Q: The target is the flagellar protein FliT from Petrotogaceae, possibly just one domain: MSEEKIEFLLSEIGNIENNLDNSLKNSDFEGFSKSLEERYLLLKQLEYYKTDPRVLEVVNSILKKDSARHDLIIDQINKLKVNQLQIQKSKKAMKNGYLKVEEGMRRHNINKSG
The starting design is a 93-residue minibinder: DDDDDDDEEELEEAAEELWELALEHDPVWIEYIRLAAKGDNLNDEDIEKLEELKPFLSWLLPKQAKIAAALERFLKRKEKKEKKEEKKEKRRR

Co-folded model of the target and the binder:
């Protein structure tokens, strides 16, 4: 019966939502991404029941939770981005120095293709 | 009351917007998180992609809040109607 299917899907989404929160707590981005993929597949199945009030309340509730999750993820990514921007600046400085040396040698290579 | 018909149409529109939002949101978020998970292995292209995806995540909040407000209005009106029916029943003399 469709009632049993709805209850099963909502229970499964609840389990996935717990997995999402645990992954955030542990900064497990791979686990978080995998759980989002599973949630997406469950949401596709729930779409068949898209006007059921229980389904609508749960989907709206998980999107509300996502707002807080966005804040946590953005904070964690900003920490990573600061580190990566510093690494990128160091790589650019090293690459520019390396390119000056290679530029002298590369002029022969570029001209050969002409 | 004319509002009853508007409530049903508003709920159906909010439901369609909610589902559109949910099904568009998760793929964008999955990609954003996959890029972030690269950590120290992020290259310049990955960082540019992260910055491109960030605004899509940020516009979710106002859209979700609008949909949540529509659902809340529907539930509030349903509650008011139930209280009206209870009041009429209790005013027996």
């Amino acid at each position: 019966m469709s009632e049993e299917k709805i209850e099963f899907l909502l229970s499964e989404i609840g389990n996935i939502e717990n997995n999402l929160d645990n992954s955030l707590k542990n900064s497990d981005f791979e686990g978080f991404s995998k759980s989002l993929e599973e949630r997406y597949l469950l949401l596709k199945q729930l779409e068949y029941y898209k006007t059921d009030p229980r389904v609508l309340e749960v989907v709206n509730s998980i999107l509300k939770k996502d707002s807080a999750r966005h804040d946590l993820i953005i904070d964690q990514i900003n920490k990573l981005k600061v580190n990566q921007l510093q690494i990128q600046k160091s790589k650019k400085a090293m690459k520019n120095g390396y390119l000056k040396v290679e530029e002298g040698m590369r002029r022969h290579n570029i001209n050969k293709s002409g | 009351d004319d509002d009853d018909d508007d409530d049903e149409e508003e709920l159906e529109e909010a439901a369609e917007e909610l589902w559109e939002l949910a099904l568009e949101h998760d793929p964008v978020w999955i990609e954003y998180i996959r890029l972030a998970a690269k950590g120290d292995n992020l290259n310049d292209e990955d960082i540019e992609k992260l910055e491109e995806l960030k605004p899509f995540l940020s516009w979710l909040l106002p859209k979700q809040a609008k949909i949540a407000a529509a659902l809340e209005r529907f539930l509030k009106r349903k509650e008011k109607k139930e209280k009206k029916e209870e009041k009429k029943e209790k005013r027996r003399r």
Where do they meet?

A: The binder's two helices lie against a mostly helical surface. There the target presents hydrophobic residues such as Phe32, Leu36, Leu56, Val59, Leu63 and Ile77, alongside polar ones such as Ser33, Glu37 and His70. All structures and binding effects here are computed estimates that would need confirming by experiment. Each trial is compared with the parent, the best design so far.

Q: How does the L18I variant bind compared with the starting design?

A: It is predicted to bind about equally, so the parent stays. In the binder's first helix, Leu18 touches target Leu56, Val59, Asn60 and Leu63. Isoleucine, branching nearer the backbone, keeps only Leu56 and Val59, which apparently suffices here.

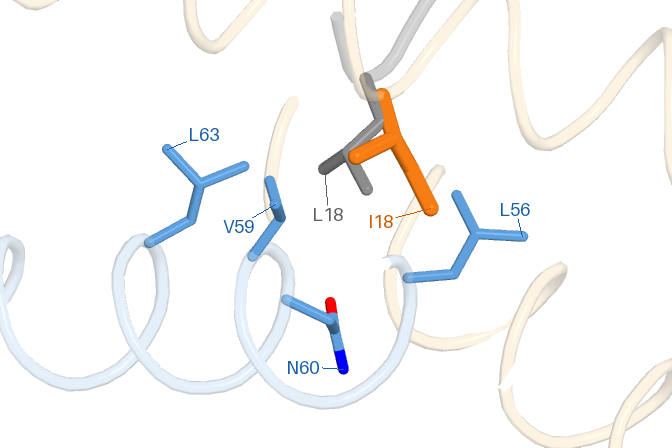
L18I beside target Leu56, Val59, Asn60 and Leu63, with the old side chain gray, the new one orange and target residues blue. Dashes in these pictures mark polar contacts in a single prediction; the discussion ignores those that don't recur across predictions.

Q: If we swap in W29T+Q64Y, does the binder hold on any differently?

A: Yes, its predicted hold weakens, and the pair is dropped. Binder Trp29 lies against target Phe32, Leu36, Asp66, Arg69 and His70, while Gln64, in the binder's second helix, hydrogen-bonds to target Asn60. The variant cannot be placed reliably, so its contacts are unknown, and either substitution could be responsible.

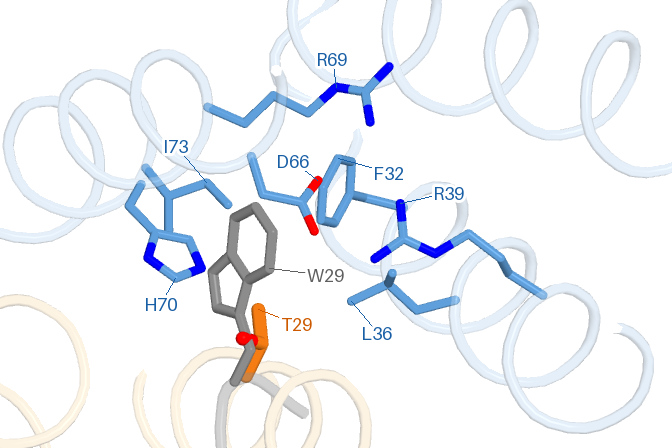
W29T with target Phe32, Leu36, Arg39, Asp66, Arg69, His70 and Ile73.

Q: True or false: R34N+D40H would cost some binding.

A: False; predicted binding is retained, and the parent stays. Binder position 34 trades a salt bridge with target Glu37 for a hydrogen bond to Ser33. In the binder's loop, His40 gains a backbone hydrogen bond with target Gln84. These gains may offset the losses, which include packing on target His70 and Ile73.

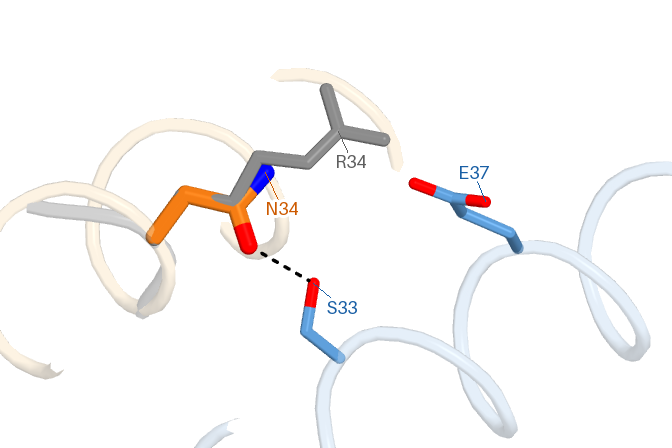
R34N with target Ser33 and Glu37.

Q: Is R34A an improvement?

A: No, computed binding is neither better nor worse, so it is not kept. Alanine gives up the salt bridge to target Glu37 and only grazes Ser33, suggesting that the bridge is dispensable.

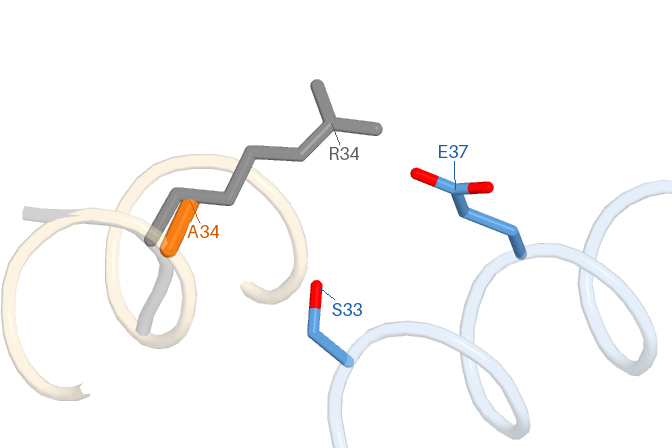
R34A with target Ser33 and Glu37.

Q: True or false: W59D would outperform the parent.

A: True, it is predicted to, and it becomes the parent. Neither residue at this second-helix position contacts the target steadily. Elsewhere, binder Leu57 gains a backbone hydrogen bond with target His70, and binder Leu71 and Leu75 reach target Leu56 and Pro53, respectively. Replacing a bulky ring with a small charged group may change how the helix settles, but no direct contact explains the gain.

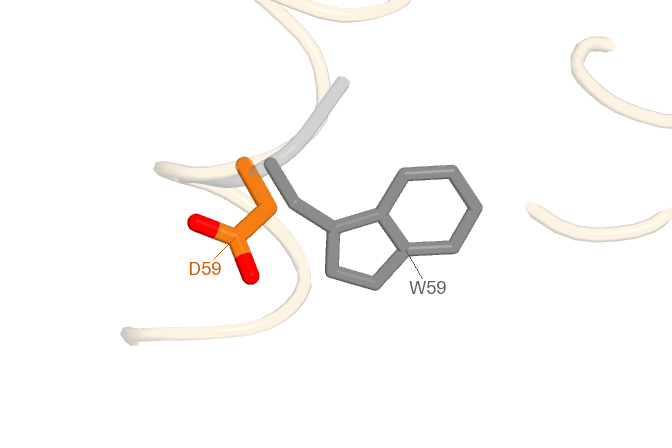
W59D, with no target residue near enough to draw.

Q: Weaker or stronger: the binder with L71F?

A: Weaker, by prediction, so Leu71 stays. Both side chains reach from the second helix to target Leu56 and Asn60, while binder Tyr32 loses target Ile73. The rigid ring may fit less well, though the local contacts do not show why.

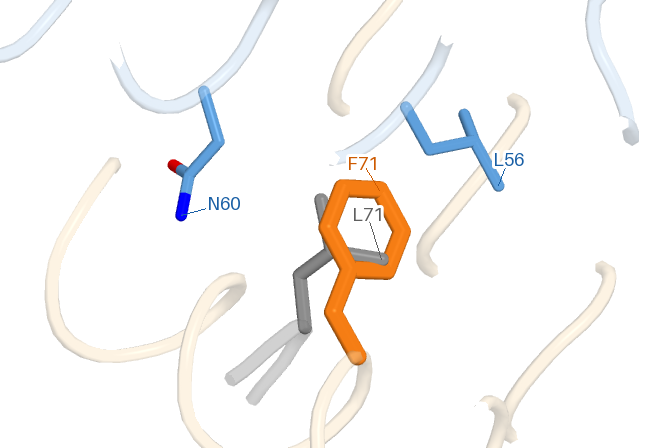
L71F with target Leu56 and Asn60.

Q: How does I30F compare with the parent?

A: It is predicted to bind far more weakly and is discarded. Binder Ile30 nestles against target Leu36 and Glu37. Phenylalanine yields no dependable model of the complex, perhaps because the space is too small for a ring.

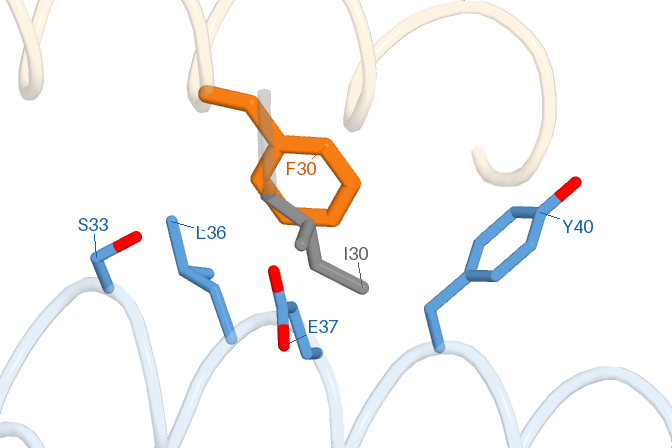
I30F with target Ser33, Leu36, Glu37 and Tyr40.

Q: Does swapping in L42M change the binder's hold?

A: Not really; the modelled hold is the same, and the parent stays. Leu42, in the binder's loop, only brushes target Leu80 and Gln84, and methionine makes no lasting contact, so there seems little to lose.

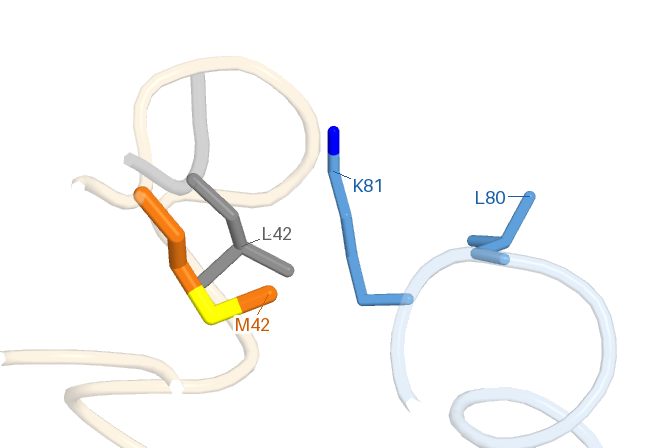
L42M with target Leu80 and Lys81.

Q: True or false: L50Y would cost some binding.

A: True, and the predicted loss is large, so Leu50 stays. This second-helix leucine rests on target Ile77. Tyrosine's bulk and hydroxyl may suit that hydrophobic contact poorly, but the variant's placement is too uncertain to tell.

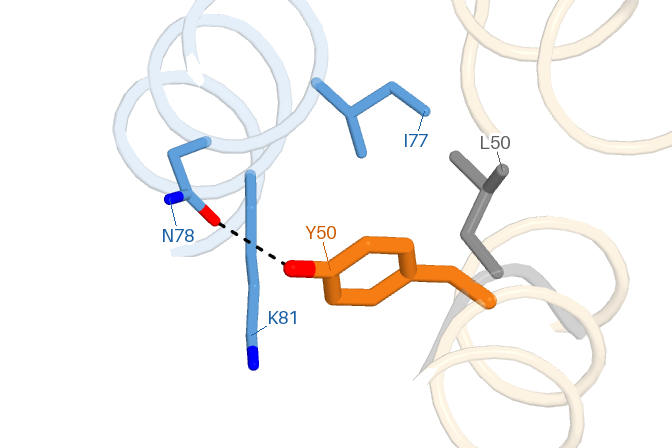
L50Y with target Ile77, Asn78 and Lys81.

Q: Does D40S+K78Y improve binding?

A: No, predicted binding is level, and neither is kept. Binder Ser40 skims target Gln84 as aspartate does. Binder Tyr78 settles against target Pro53, which lysine hardly reaches, but binder Leu71 loses target Leu56, possibly cancelling any benefit.

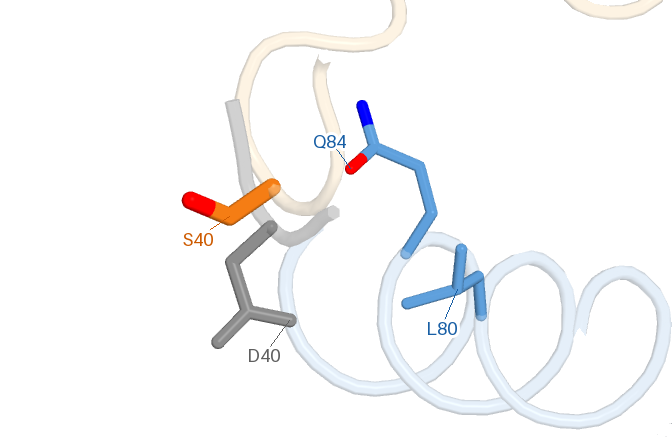
D40S with target Leu80 and Gln84.

Q: True or false: L18I+L57A would outperform the parent.

A: False, it is expected to underperform and is dropped. Binder Ile18 keeps target Leu63 but loses Val59 and Asn60. Binder Ala57 gives up leucine's packing and backbone hydrogen bond with target His70. Since L18I alone is neutral in the starting design, suspicion falls on L57A or the combination.

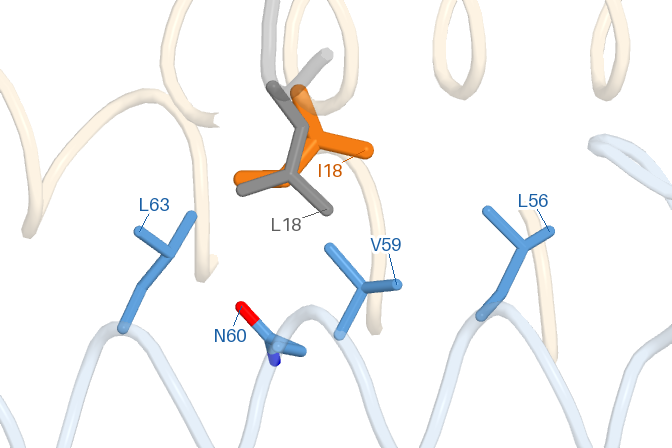
L18I with target Leu56, Val59, Asn60 and Leu63.

Q: Weaker or stronger with L21F?

A: Weaker in the prediction, so Leu21 stays. Either first-helix side chain touches target Leu63, but with phenylalanine, binder Leu18 loses target Asn60 and binder Leu50 loses target Ile77. The larger ring may nudge the helices out of position.

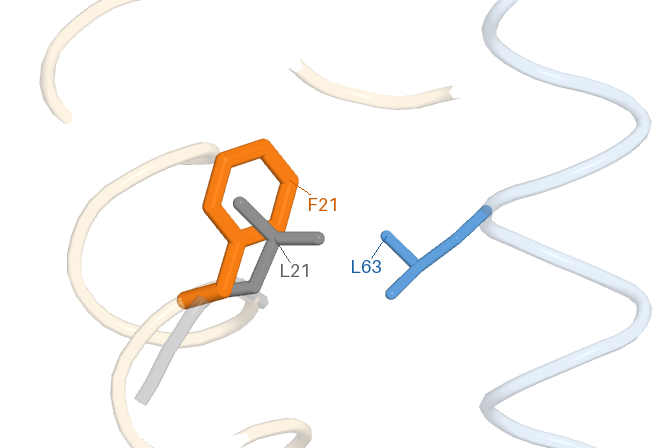
L21F with target Leu63.

Q: Describe how W29S binds relative to the parent.

A: Its computed binding is weaker, so Trp29 stays. In this parent, tryptophan spans target Phe32, Leu36, Arg69, His70 and Ile73. Serine reaches only His70, with a hydrogen bond, and binder His25 loses target Asp66 and His70. A small polar contact apparently cannot replace broad aromatic packing.

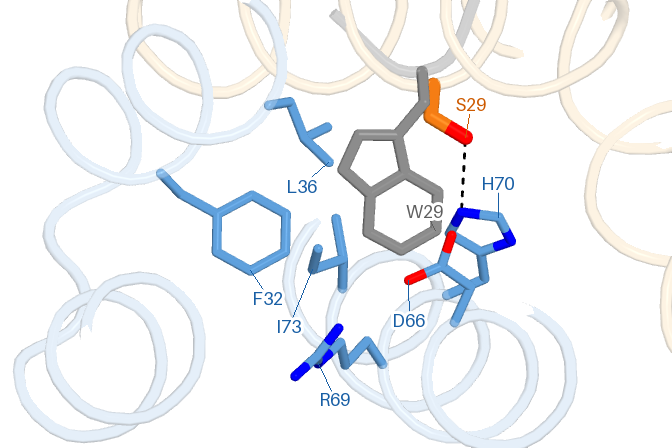
W29S with target Phe32, Leu36, Asp66, Arg69, His70 and Ile73.

Q: With W19F+I33T swapped in, does the binder hold on differently?

A: Yes, it is predicted to hold on better, and both first-helix substitutions join the parent. Binder Phe19 loses tryptophan's hydrogen bond to the target Lys50 backbone but still meets Leu43, Leu46, Glu47, Lys50, Val55 and Val59. Binder Thr33 gives up target Phe29, keeps Phe32 and Ile73, and hydrogen-bonds to Ser33. A smaller ring may suffice at one spot and a hydroxyl may suit the other, but neither can be credited alone.

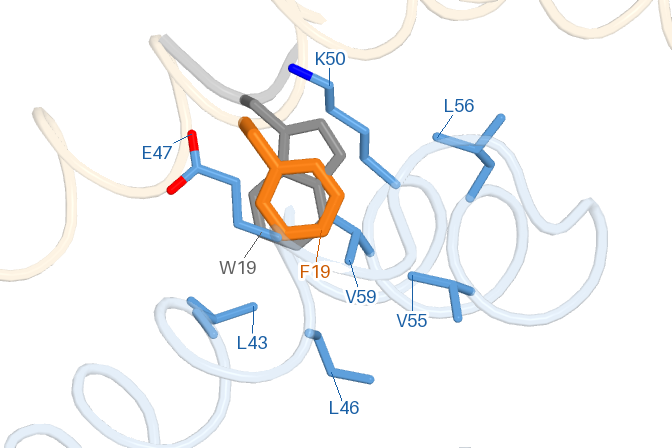
W19F with target Leu43, Leu46, Glu47, Lys50, Val55, Leu56 and Val59.

Q: True or false: Q64M would cost some binding.

A: False; modelled binding holds steady, and the parent stays. Methionine keeps the contact with target Leu63 but loses glutamine's hydrogen bond to Asn60. A new backbone hydrogen bond between binder Ala68 and that asparagine may compensate.

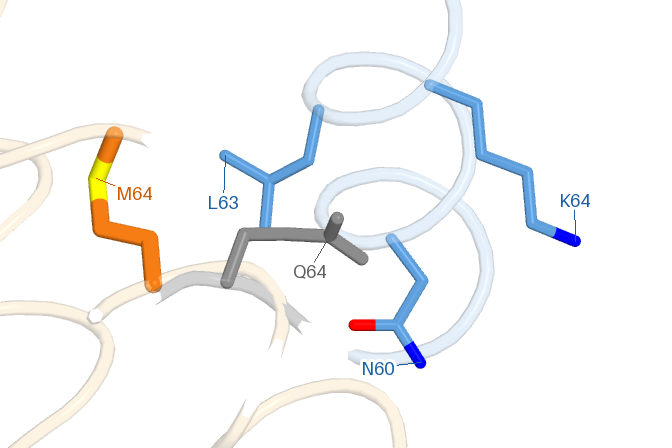
Q64M with target Asn60, Leu63 and Lys64.

Q: Does H25F represent an improvement?

A: Yes, a predicted improvement, and it is carried forward. Binder His25 touches target Asp66 and hydrogen-bonds to His70, whereas phenylalanine only grazes Asp66. Target His70 instead gains a hydrogen bond with binder Trp29 and packing from binder Tyr32 and Leu61, so the benefit may come from rearranging its partners.

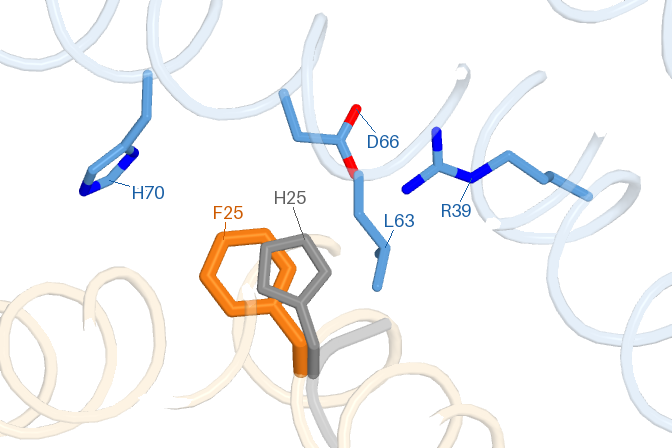
H25F with target Arg39, Leu63, Asp66 and His70.

Q: True or false: R34K would outperform the parent.

A: False, the two are predicted to tie, so Arg34 stays. Lysine preserves the positive charge and the salt bridge with target Glu37, at a position that also tolerates uncharged residues.

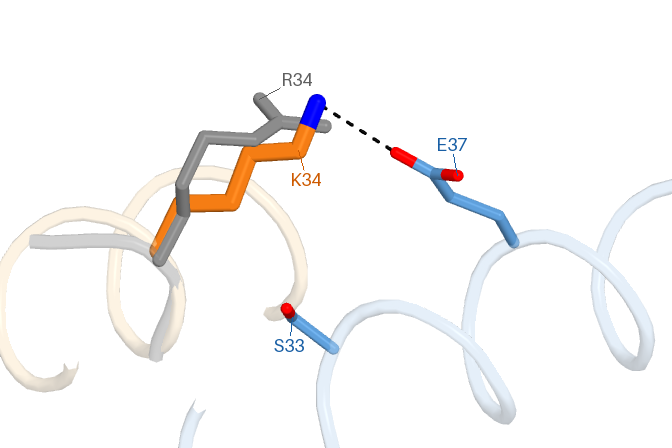
R34K with target Ser33 and Glu37.

Q: Weaker or stronger: the binder with I30A?

A: Weaker, as computed, so Ile30 stays. Alanine retains the backbone hydrogen bond with target Ser33 and still touches Leu36, but no longer reaches Glu37. Together with I30F, this suggests a space suited to a medium-sized side chain.

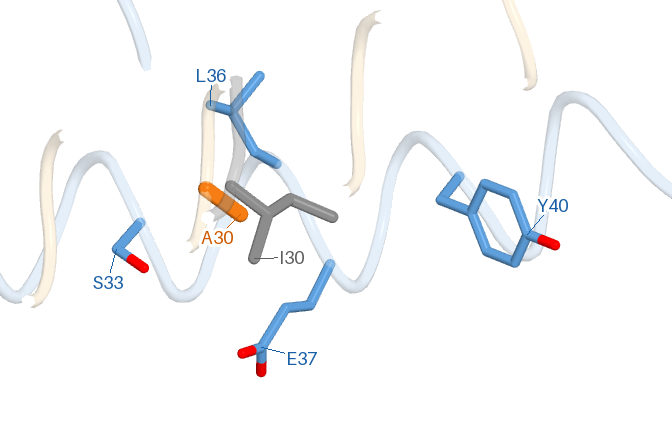
I30A with target Ser33, Leu36, Glu37 and Tyr40.

Q: Which design is best overall?

A: The one carrying W19F+H25F+I33T+W59D, which has a confidently modelled interface and is predicted to bind far better than the start. Its sequence is: DDDDDDDEEELEEAAEELFELALEFDPVWIEYTRLAAKGDNLNDEDIEKLEELKPFLSDLLPKQAKIAAALERFLKRKEKKEKKEEKKEKRRR

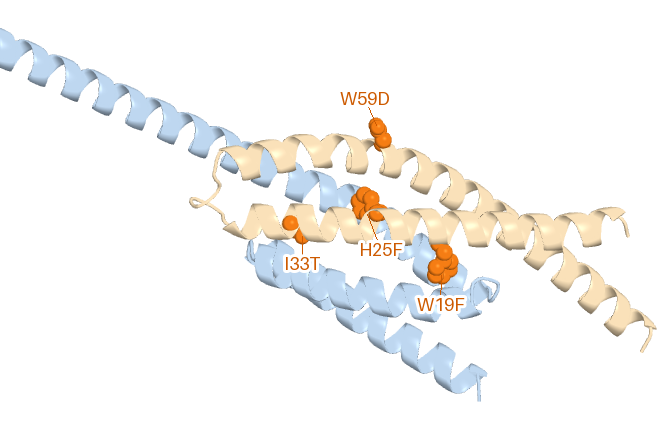
The final complex, with the target pale blue, the binder pale orange and side chains that differ from the start as orange spheres.

Q: What does this target want from a binder?

A: The predictions favor closely fitted hydrophobic packing. On the binder's first helix, that means a broad aromatic like Trp29 spanning target Phe32, Leu36 and His70, with a medium aliphatic like Ile30 beside it. They favor leucines at binder positions 21, 50 and 71, against target Leu63, Ile77 and Leu56 respectively, and probably at 57, against target His70. They also favor binder Phe19 together with Thr33, phenylalanine over histidine at 25, and aspartate over tryptophan at 59, outside the direct interface.

The polar contacts of binder Arg34 and Gln64 appear replaceable. What the predictions argue against is shrinking binder residues 29 or 30, or putting aromatic rings at 21, 30, 50 or 71.